# Changing an antibody Fv against collagen VII, residue by residue

Target sequence: ALGTLHVVQRGEHSLRLRWEPVPRAQGFLLHWQPEGGQEQSRVLGPELSSYHLDGLEPATQYRVRLSVLGPAGEGPSAEVTARTESPRV

Starting antibody Fv: VH: EVQLVQSGAEVKKPGSSVKVSCKASGGTFSDYFISWVRQAPGQGLEWMGVISPGDGDTNYAQKFQGRVTITADESTSTAYMELSSLRSEDTAVYYCARSGSRYGALDYWGQGTLVTVSS VL: NFMLTQPHSVSESPGKTVTISCTRSSGSISTVNVQWYQQRPGSAPTTVIYEDDKRPSGVPDRFSGSIDSSSNSASLTISGLKTEDEADYYCQSYDVKALTGVFGGGTKLTVL

Predicted complex (target, then binder):
């Protein structure tokens, strides 16, 4: 089963994610959505337990959800909310 | 330095089988994903299947399901692809290729093995 | 199961820019890594772009990759074309439902 999804570093345009390895996963489906914006998604390999999510808007709150992919498709998920850093002046 | 060295060219009759080897050196073999890709003369690349040598899990393209078997021997760092019930359309160069992640690039390729199926 | 469709051939003069498209027939191009490979005659393919827009070490920065979600396509762009860029180019991605790799049909680049 998927444990807690952590944001371990925040950048101006990125969030670094970490989770406990999931034995027998076939992959992960990562969703992220800025407040008031459209959701995007990405498939990640089963060998991963961390991910650098980039290409994000600065100073923006994101809802990030990670689902385990298995033989029957999308399974258990975890979610976290985090804000990207503000631009430097 | 990762290297993939394949077995030599083969000539086969229709209806027979061929088994191509792919010996890996460099890196940790159980961490790879080894894919097999073929290319018929004058044609494009065609993905056949993949093995995760660490746990032996395989996935095959539907076109080859039932005819292809991919295996790996960790003790010799060697992957194998066996294609059965050969037809003339199976004449191609067969490549093995490695990725460091399941959905990643095929970043190292073997030299290719020509398999000719002639009547 | 989806297809990746590329133009059969493209040509352009040395020093110019060419773009090779790769259109995904179903499902979103943007959710799964797209790779690009260069293949010269008689040789195994080599990676020129991975993870949509990243270059392996040793690949010149005149090679770039991009994704266009609205047309459901990936693109390989080669600027400052050199005669050595003449090769076949393949896009590649994965069908995560079928758990299989998928190659585009390939594009022959001629540098005139």
């Amino acid at each position: 089963a998927l444990g807690t999804l952590h944001v371990v570093q925040r950048g101006e345009h990125s969030l670094r994610l970490r989770w406990e390895p999931v034995p027998r996963a076939q992959g992960f489906l990562l969703h992220w959505q800025p407040e008031g914006g459209q959701e995007q998604s990405r498939v990640l390999g089963p060998e991963l337990s961390s991910y650098h999510l980039d290409g994000l808007e600065p100073a923006t709150q994101y809802r990030v959800r990670l689902s385990v992919l298995g033989p029957a498709g999308e399974g258990p998920s975890a979610e976290v909310t985090a804000r990207t850093e503000s631009p430097r002046v | 330095e990762v290297q993939l060295v394949q077995s030599g060219a083969e000539v086969k009759k229709p209806g027979s089988s061929v088994k191509v080897s792919c010996k890996a050196s460099g890196g940790t073999f159980s961490d790879y994903f080894i894919s097999w890709v073929r290319q018929a003369p004058g044609q494009g690349l065609e993905w056949m299947g993949v093995i995760s040598p660490g746990d032996g899990d395989t996935n095959y393209a539907q076109k080859f399901q039932g005819r292809v078997t991919i295996t790996a021997d960790e003790s010799t760092s060697t992957a194998y692809m066996e294609l059965s019930s050969l037809r003339s359309e199976d004449t191609a160069v067969y490549y093995c290729a490695r990725s460091g992640s399941r959905y990643g690039a095929l970043d190292y390729w073997g030299q290719g093995t020509l398999v000719t199926v002639s009547s | 199961n989806f297809m990746l469709t590329q133009p059969h051939s493209v040509s352009e003069s040395p020093g110019k820019t060419v773009t090779i498209s790769c259109t995904r027939s179903s499902g979103s191009i943007s959710t799964v890594n797209v790779q690009w490979y260069q293949q010269r005659p008689g040789s195994a393919p080599t990676t020129v772009i991975y993870e949509d827009d990243k270059r392996p070490s040793g690949v010149p920065d005149r090679f770039s990759g991009s994704i266009d979600s609205s047309s459901n396509s990936a693109s390989l762009t080669i600027s400052g074309l050199k005669t050595e860029d003449e090769a076949d180019y393949y896009c590649q991605s994965y069908d995560v439902k079928a758990l299989t790799g998928v190659f585009g049909g390939g594009t022959k680049l001629t540098v005139l």

The target is a fibronectin type-III domain of the human collagen alpha-1(VII) chain. The site centers on a strand running from Ser41 through Arg42 and Val43 to Leu44, followed by a loop of Gly45, Pro46 and Glu47. Gln26, Gly27, Leu29 and Leu69 lie on nearby strands.

Antibody residues are labelled heavy or light, and numbering is sequential along each chain. Each variant is compared with the parent sequence, meaning the best design so far. All structures and outcomes here are computational predictions, with no experimental check.

## Light Asp52His

Q: What does light Asp52His do in CDR-L2?

A: Predicted affinity decreases sharply. Light Asp52 forms a salt bridge with target Arg42, and with histidine the antibody has no reliable pose. A mostly neutral ring probably cannot replace the negative charge.

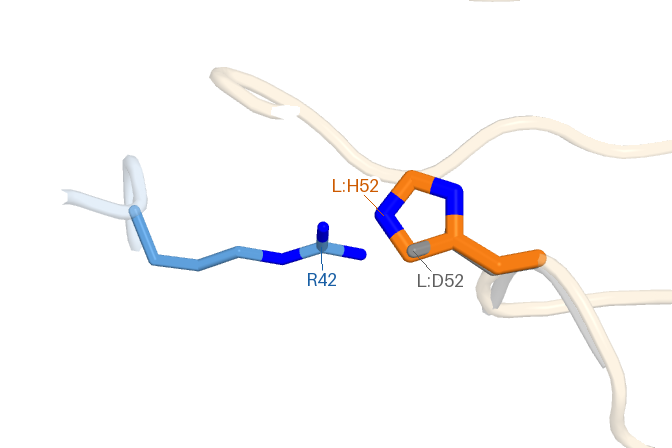
Light Asp52His beside target Arg42, overlaid on the parent pose, with the old side chain gray, the new one orange and the target blue. Each close-up shows one of several predicted models, with close polar atoms joined by dashes; the text goes by what most predictions agree on, which may be fewer bonds.

## Light Ser30Glu

Q: How does light Ser30Glu fare in CDR-L1?

A: It comes out far behind in the prediction. Light Ser30 hydrogen bonds to target Arg42 through its backbone. Glutamate could in principle do the same, yet the variant cannot be placed with confidence, so the contacts leave the loss unexplained.

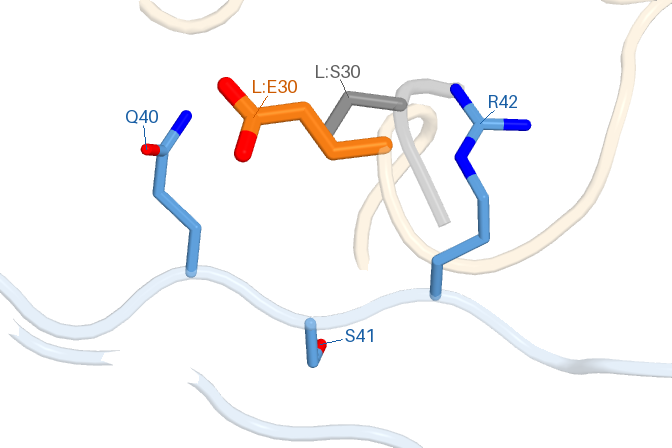
Light Ser30Glu with target Gln40, Ser41 and Arg42.

## Light Thr31Val

Q: What about light Thr31Val, one position along?

A: This is a better predicted binder and becomes the parent sequence. The backbone-to-backbone hydrogen bond with target Val43 stays, while side-chain packing moves from target Ser41 to Arg42. Elsewhere, light Leu99 gains contact with target Gln26. Trading a hydroxyl for a methyl may suit the nonpolar parts of this strand.

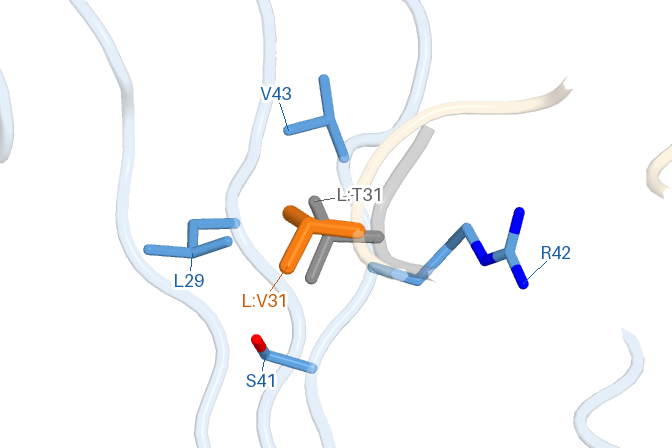
Light Thr31Val with target Leu29, Ser41, Arg42 and Val43.

## Light Asp52Gln

Q: How does light Asp52Gln compare?

A: It is strongly disfavored by the calculation. The salt bridge disappears, and glutamine only grazes target Ser41 and Arg42. That arginine also loses its packing against light Val31 and its hydrogen bond with light Asn33, suggesting that the aspartate holds it in place for other partners.

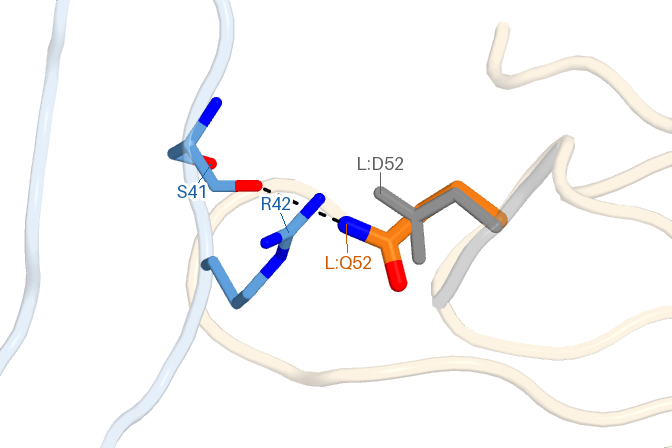
Light Asp52Gln near target Ser41 and Arg42, with the parent overlaid on the new pose.

## Heavy Tyr103Trp

Q: What happens with heavy Tyr103Trp in CDR-H3?

A: The variant underperforms badly in silico. Heavy Tyr103 lies against target Val43, Leu44 and Gly45 and hydrogen bonds to the backbone of target Gln26. Tryptophan yields no dependable pose, perhaps because it is larger and lacks the hydroxyl.

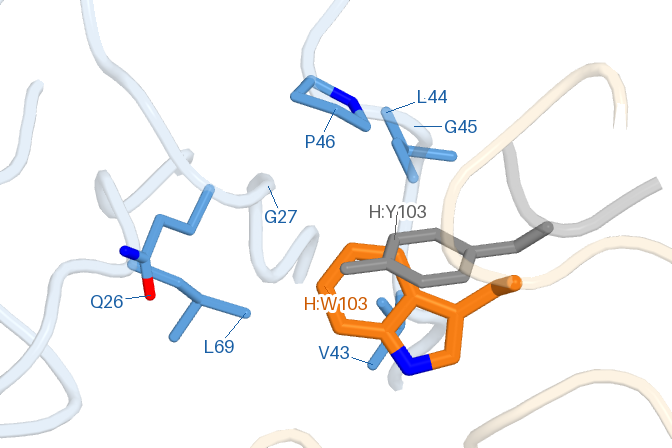
Heavy Tyr103Trp among target residues including Gln26, Val43, Leu44 and Gly45.

## Heavy Arg102Trp

Q: And heavy Arg102Trp, next door?

A: It is a much poorer predicted binder. Heavy Arg102 rests on target Pro46, and its backbone hydrogen bonds to target Glu47. The variant's placement is uncertain; a rigid ring may not fit where the flexible arginine does.

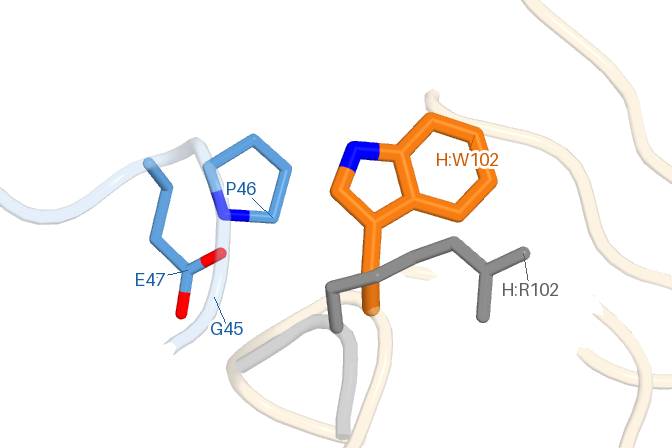
Heavy Arg102Trp overlaid on the parent pose, with target Gly45, Pro46 and Glu47.

## Heavy Gly100Tyr

Q: What does heavy Gly100Tyr do in the same loop?

A: Predicted affinity is essentially unchanged, and the parent sequence keeps glycine. Both residues merely brush target Glu47, so the added ring seems to find little to engage.

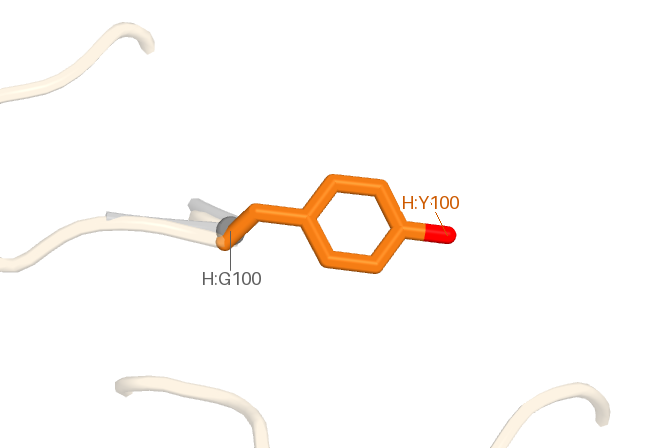
Heavy Gly100Tyr, with no target residue close enough to draw.

## Heavy Tyr103Leu + light Leu99Trp

Q: How does heavy Tyr103Leu + light Leu99Trp fare across the two CDR3 loops?

A: The pair falls far behind in the prediction. Both original residues touch target Gln26, the tyrosine by a hydrogen bond and the leucine by packing, and no convincing pose emerges without them. Losing the tyrosine is a plausible cause, but the two effects cannot be separated.

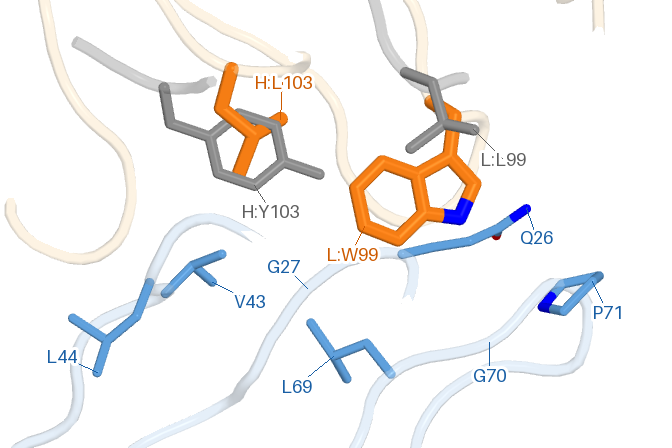
Heavy Tyr103Leu + light Leu99Trp with target residues including Gln26, Val43, Leu44 and Leu69.

## Light Val32Pro + light Asn33Thr

Q: What follows from light Val32Pro + light Asn33Thr in CDR-L1?

A: The calculation strongly disfavors it. Light Val32 contacts target Val43 and light Asn33 hydrogen bonds to target Arg42, whereas the variant has no trustworthy pose. Proline might distort the loop, though neither change is tested alone.

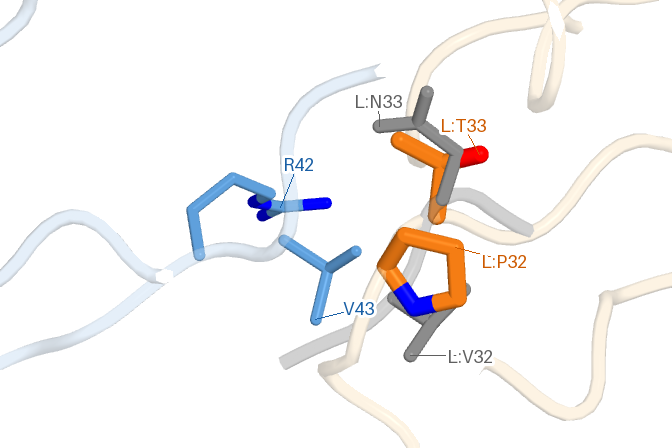
Light Val32Pro + light Asn33Thr overlaid on the parent pose, with target Arg42 and Val43.

## Light Asp52Asn + light Val96Ile

Q: What about light Asp52Asn + light Val96Ile, in CDR-L2 and CDR-L3?

A: Predicted affinity decreases steeply. The parent has the salt bridge to target Arg42 and light Val96 against target Val43; the variant cannot be reliably positioned. Loss of charge would fit both earlier changes at light 52, although the isoleucine may contribute.

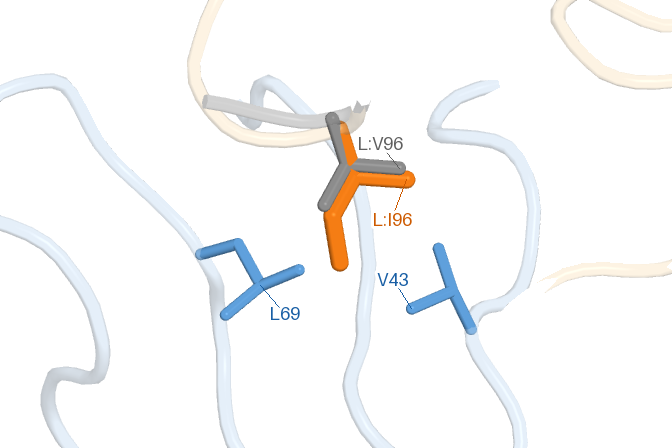
Light Val96Ile overlaid on the parent pose, with target Val43 and Leu69.

## Heavy Phe33Tyr

Q: What does heavy Phe33Tyr do in CDR-H1?

A: It outperforms the parent sequence in silico and is carried forward. Phenylalanine simply leans on target Glu47, while tyrosine hydrogen bonds to it. The added hydroxyl likely gives the carboxylate a more suitable partner than a bare ring.

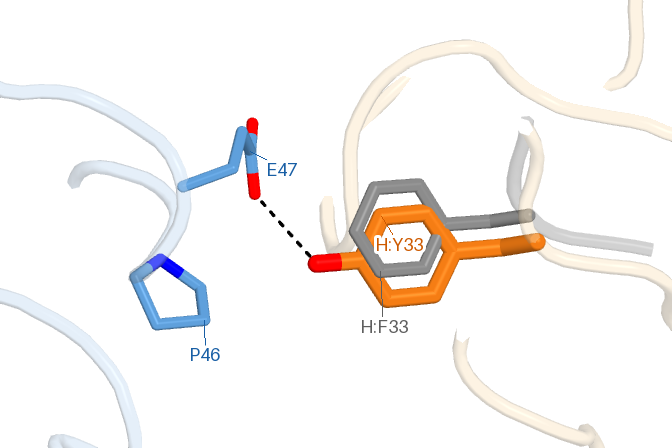
Heavy Phe33Tyr with target Pro46 and Glu47.

## Light Val31Ile + light Asn33Ala

Q: How does light Val31Ile + light Asn33Ala compare?

A: It comes out ahead in the prediction, and both changes are kept. Light Ile31 retains the backbone bond to target Val43 and packs against target Ser41 instead of Arg42. Light Ala33 hardly reaches target Arg42, so the asparagine's hydrogen bond appears dispensable here. Either change, or both, could account for the gain.

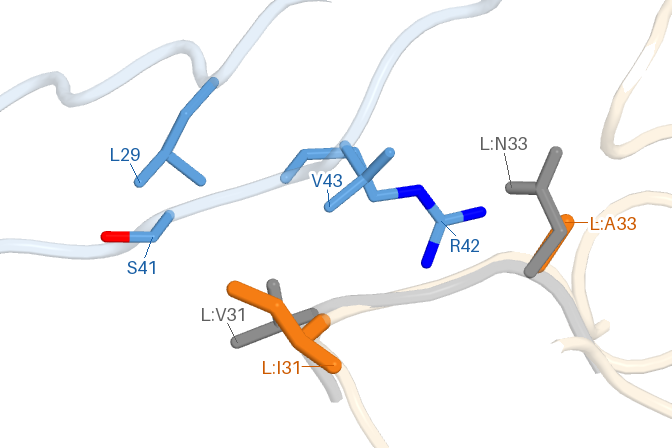
Light Val31Ile + light Asn33Ala with target Leu29, Ser41, Arg42 and Val43.

## Heavy Tyr33Arg

Q: What happens with heavy Tyr33Arg?

A: The result is a far poorer predicted binder. The hydrogen bond to target Glu47 goes, arginine finds no stable contact, and light Leu99 loses target Gln26. An opposite charge near the glutamate is apparently not enough without suitable geometry.

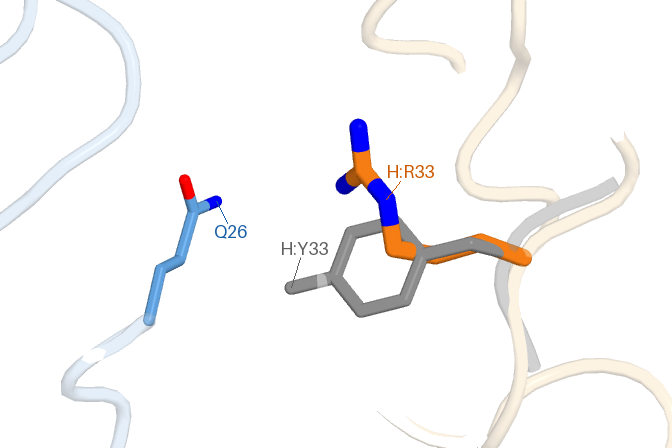
Heavy Tyr33Arg with target Gln26, the parent overlaid on the new pose.

## Heavy Arg102Trp on the current parent

Q: How does heavy Arg102Trp fare now that the parent sequence has changed?

A: Again it underperforms by a wide margin in silico. The arginine's contacts with target Pro46 and Glu47 give way to an uncertain pose, suggesting a local problem that the intervening changes do not relieve.

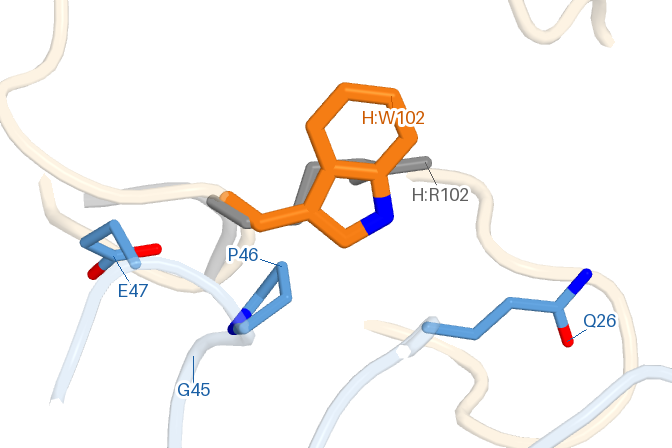
Heavy Arg102Trp overlaid on the parent pose, with target Gln26, Gly45, Pro46 and Glu47.

## Light Val96Tyr

Q: What does light Val96Tyr do in CDR-L3?

A: Predicted affinity increases, and the change joins the parent sequence. Valine touches target Val43, while tyrosine keeps that contact and also reaches target Leu69. The ring probably helps by covering more of this hydrophobic patch.

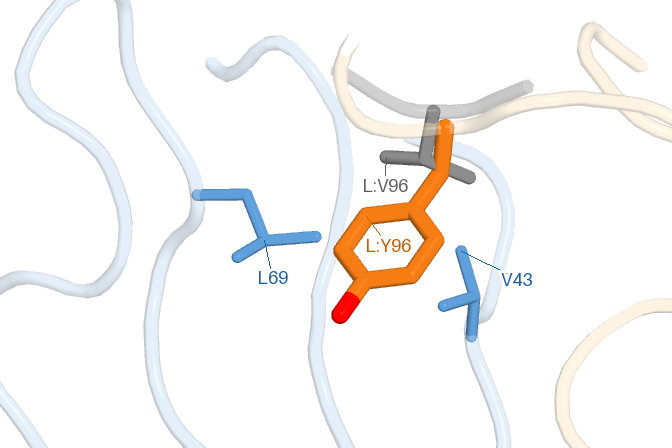
Light Val96Tyr with target Val43 and Leu69.

## Light Ser30Trp + light Ile31Ser

Q: What about light Ser30Trp + light Ile31Ser?

A: This variant is heavily disfavored by the calculation. Both backbone hydrogen bonds survive and tryptophan lies against target Arg42, but serine loses the isoleucine's packing with target Ser41 and Val43.

The pose also shifts. Heavy Tyr33 and Ser52 now contact target Gln26, and heavy Asp57 meets target Pro71. Meanwhile heavy Tyr33 loses target Glu47, and heavy Arg102 loses both target Pro46 and Glu47. The new contacts seem not to compensate, and neither change can be blamed alone.

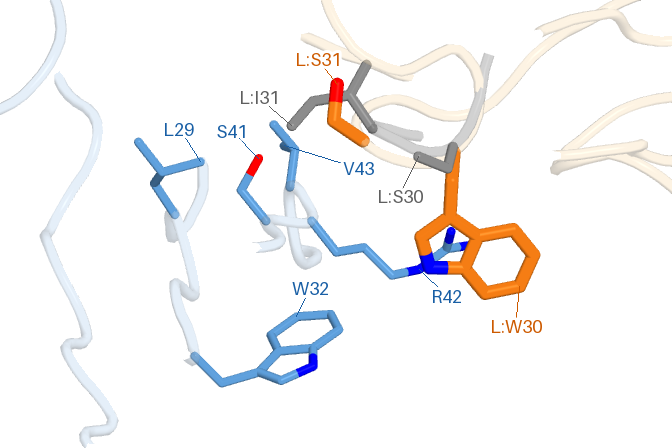
Light Ser30Trp + light Ile31Ser with target residues including Ser41, Arg42 and Val43.

## The final design and what the target wants

The best design overall: VH: EVQLVQSGAEVKKPGSSVKVSCKASGGTFSDYYISWVRQAPGQGLEWMGVISPGDGDTNYAQKFQGRVTITADESTSTAYMELSSLRSEDTAVYYCARSGSRYGALDYWGQGTLVTVSS VL: NFMLTQPHSVSESPGKTVTISCTRSSGSISIVAVQWYQQRPGSAPTTVIYEDDKRPSGVPDRFSGSIDSSSNSASLTISGLKTEDEADYYCQSYDYKALTGVFGGGTKLTVL

Relative to the start, it carries heavy Phe33Tyr + light Thr31Ile + light Asn33Ala + light Val96Tyr. It is a far better predicted binder, with a confidently modelled interface.

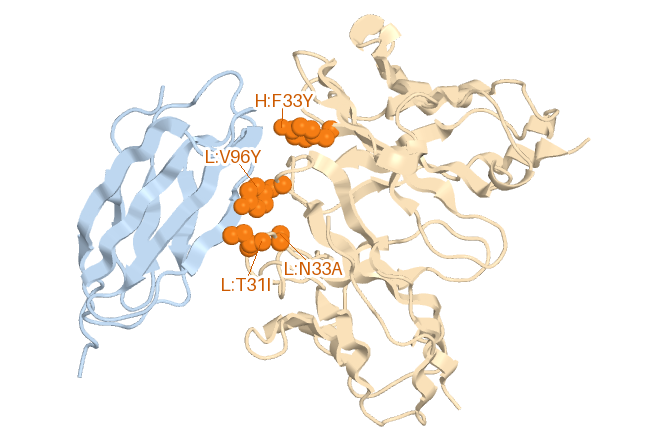
The final complex, with the target pale blue, the antibody pale orange and side chains that differ from the start as orange spheres.

Along the target strand, the predictions favor aspartate at light 52 to pair with target Arg42, and backbone hydrogen bonds from light 30 and 31 to target Arg42 and Val43. They also favor nonpolar cover for target Val43: a branched side chain such as isoleucine at light 31, the retained light Val32, and a tyrosine at light 96 that extends to target Leu69. Light 33 can be as small as alanine, at least beside light Ile31.

Around the target loop, they favor tyrosine at heavy 33 to hydrogen bond with target Glu47, and arginine at heavy 102 against target Pro46. Heavy Tyr103 links the stretch from target Val43 to Gly45 with target Gln26, which light Leu99 also touches.

The calculations argue against removing the charge at light 52, or placing tryptophan at heavy 102 or 103, glutamate at light 30 or arginine at heavy 33. Extra bulk appears most useful where it reaches more target surface while leaving the central contacts intact.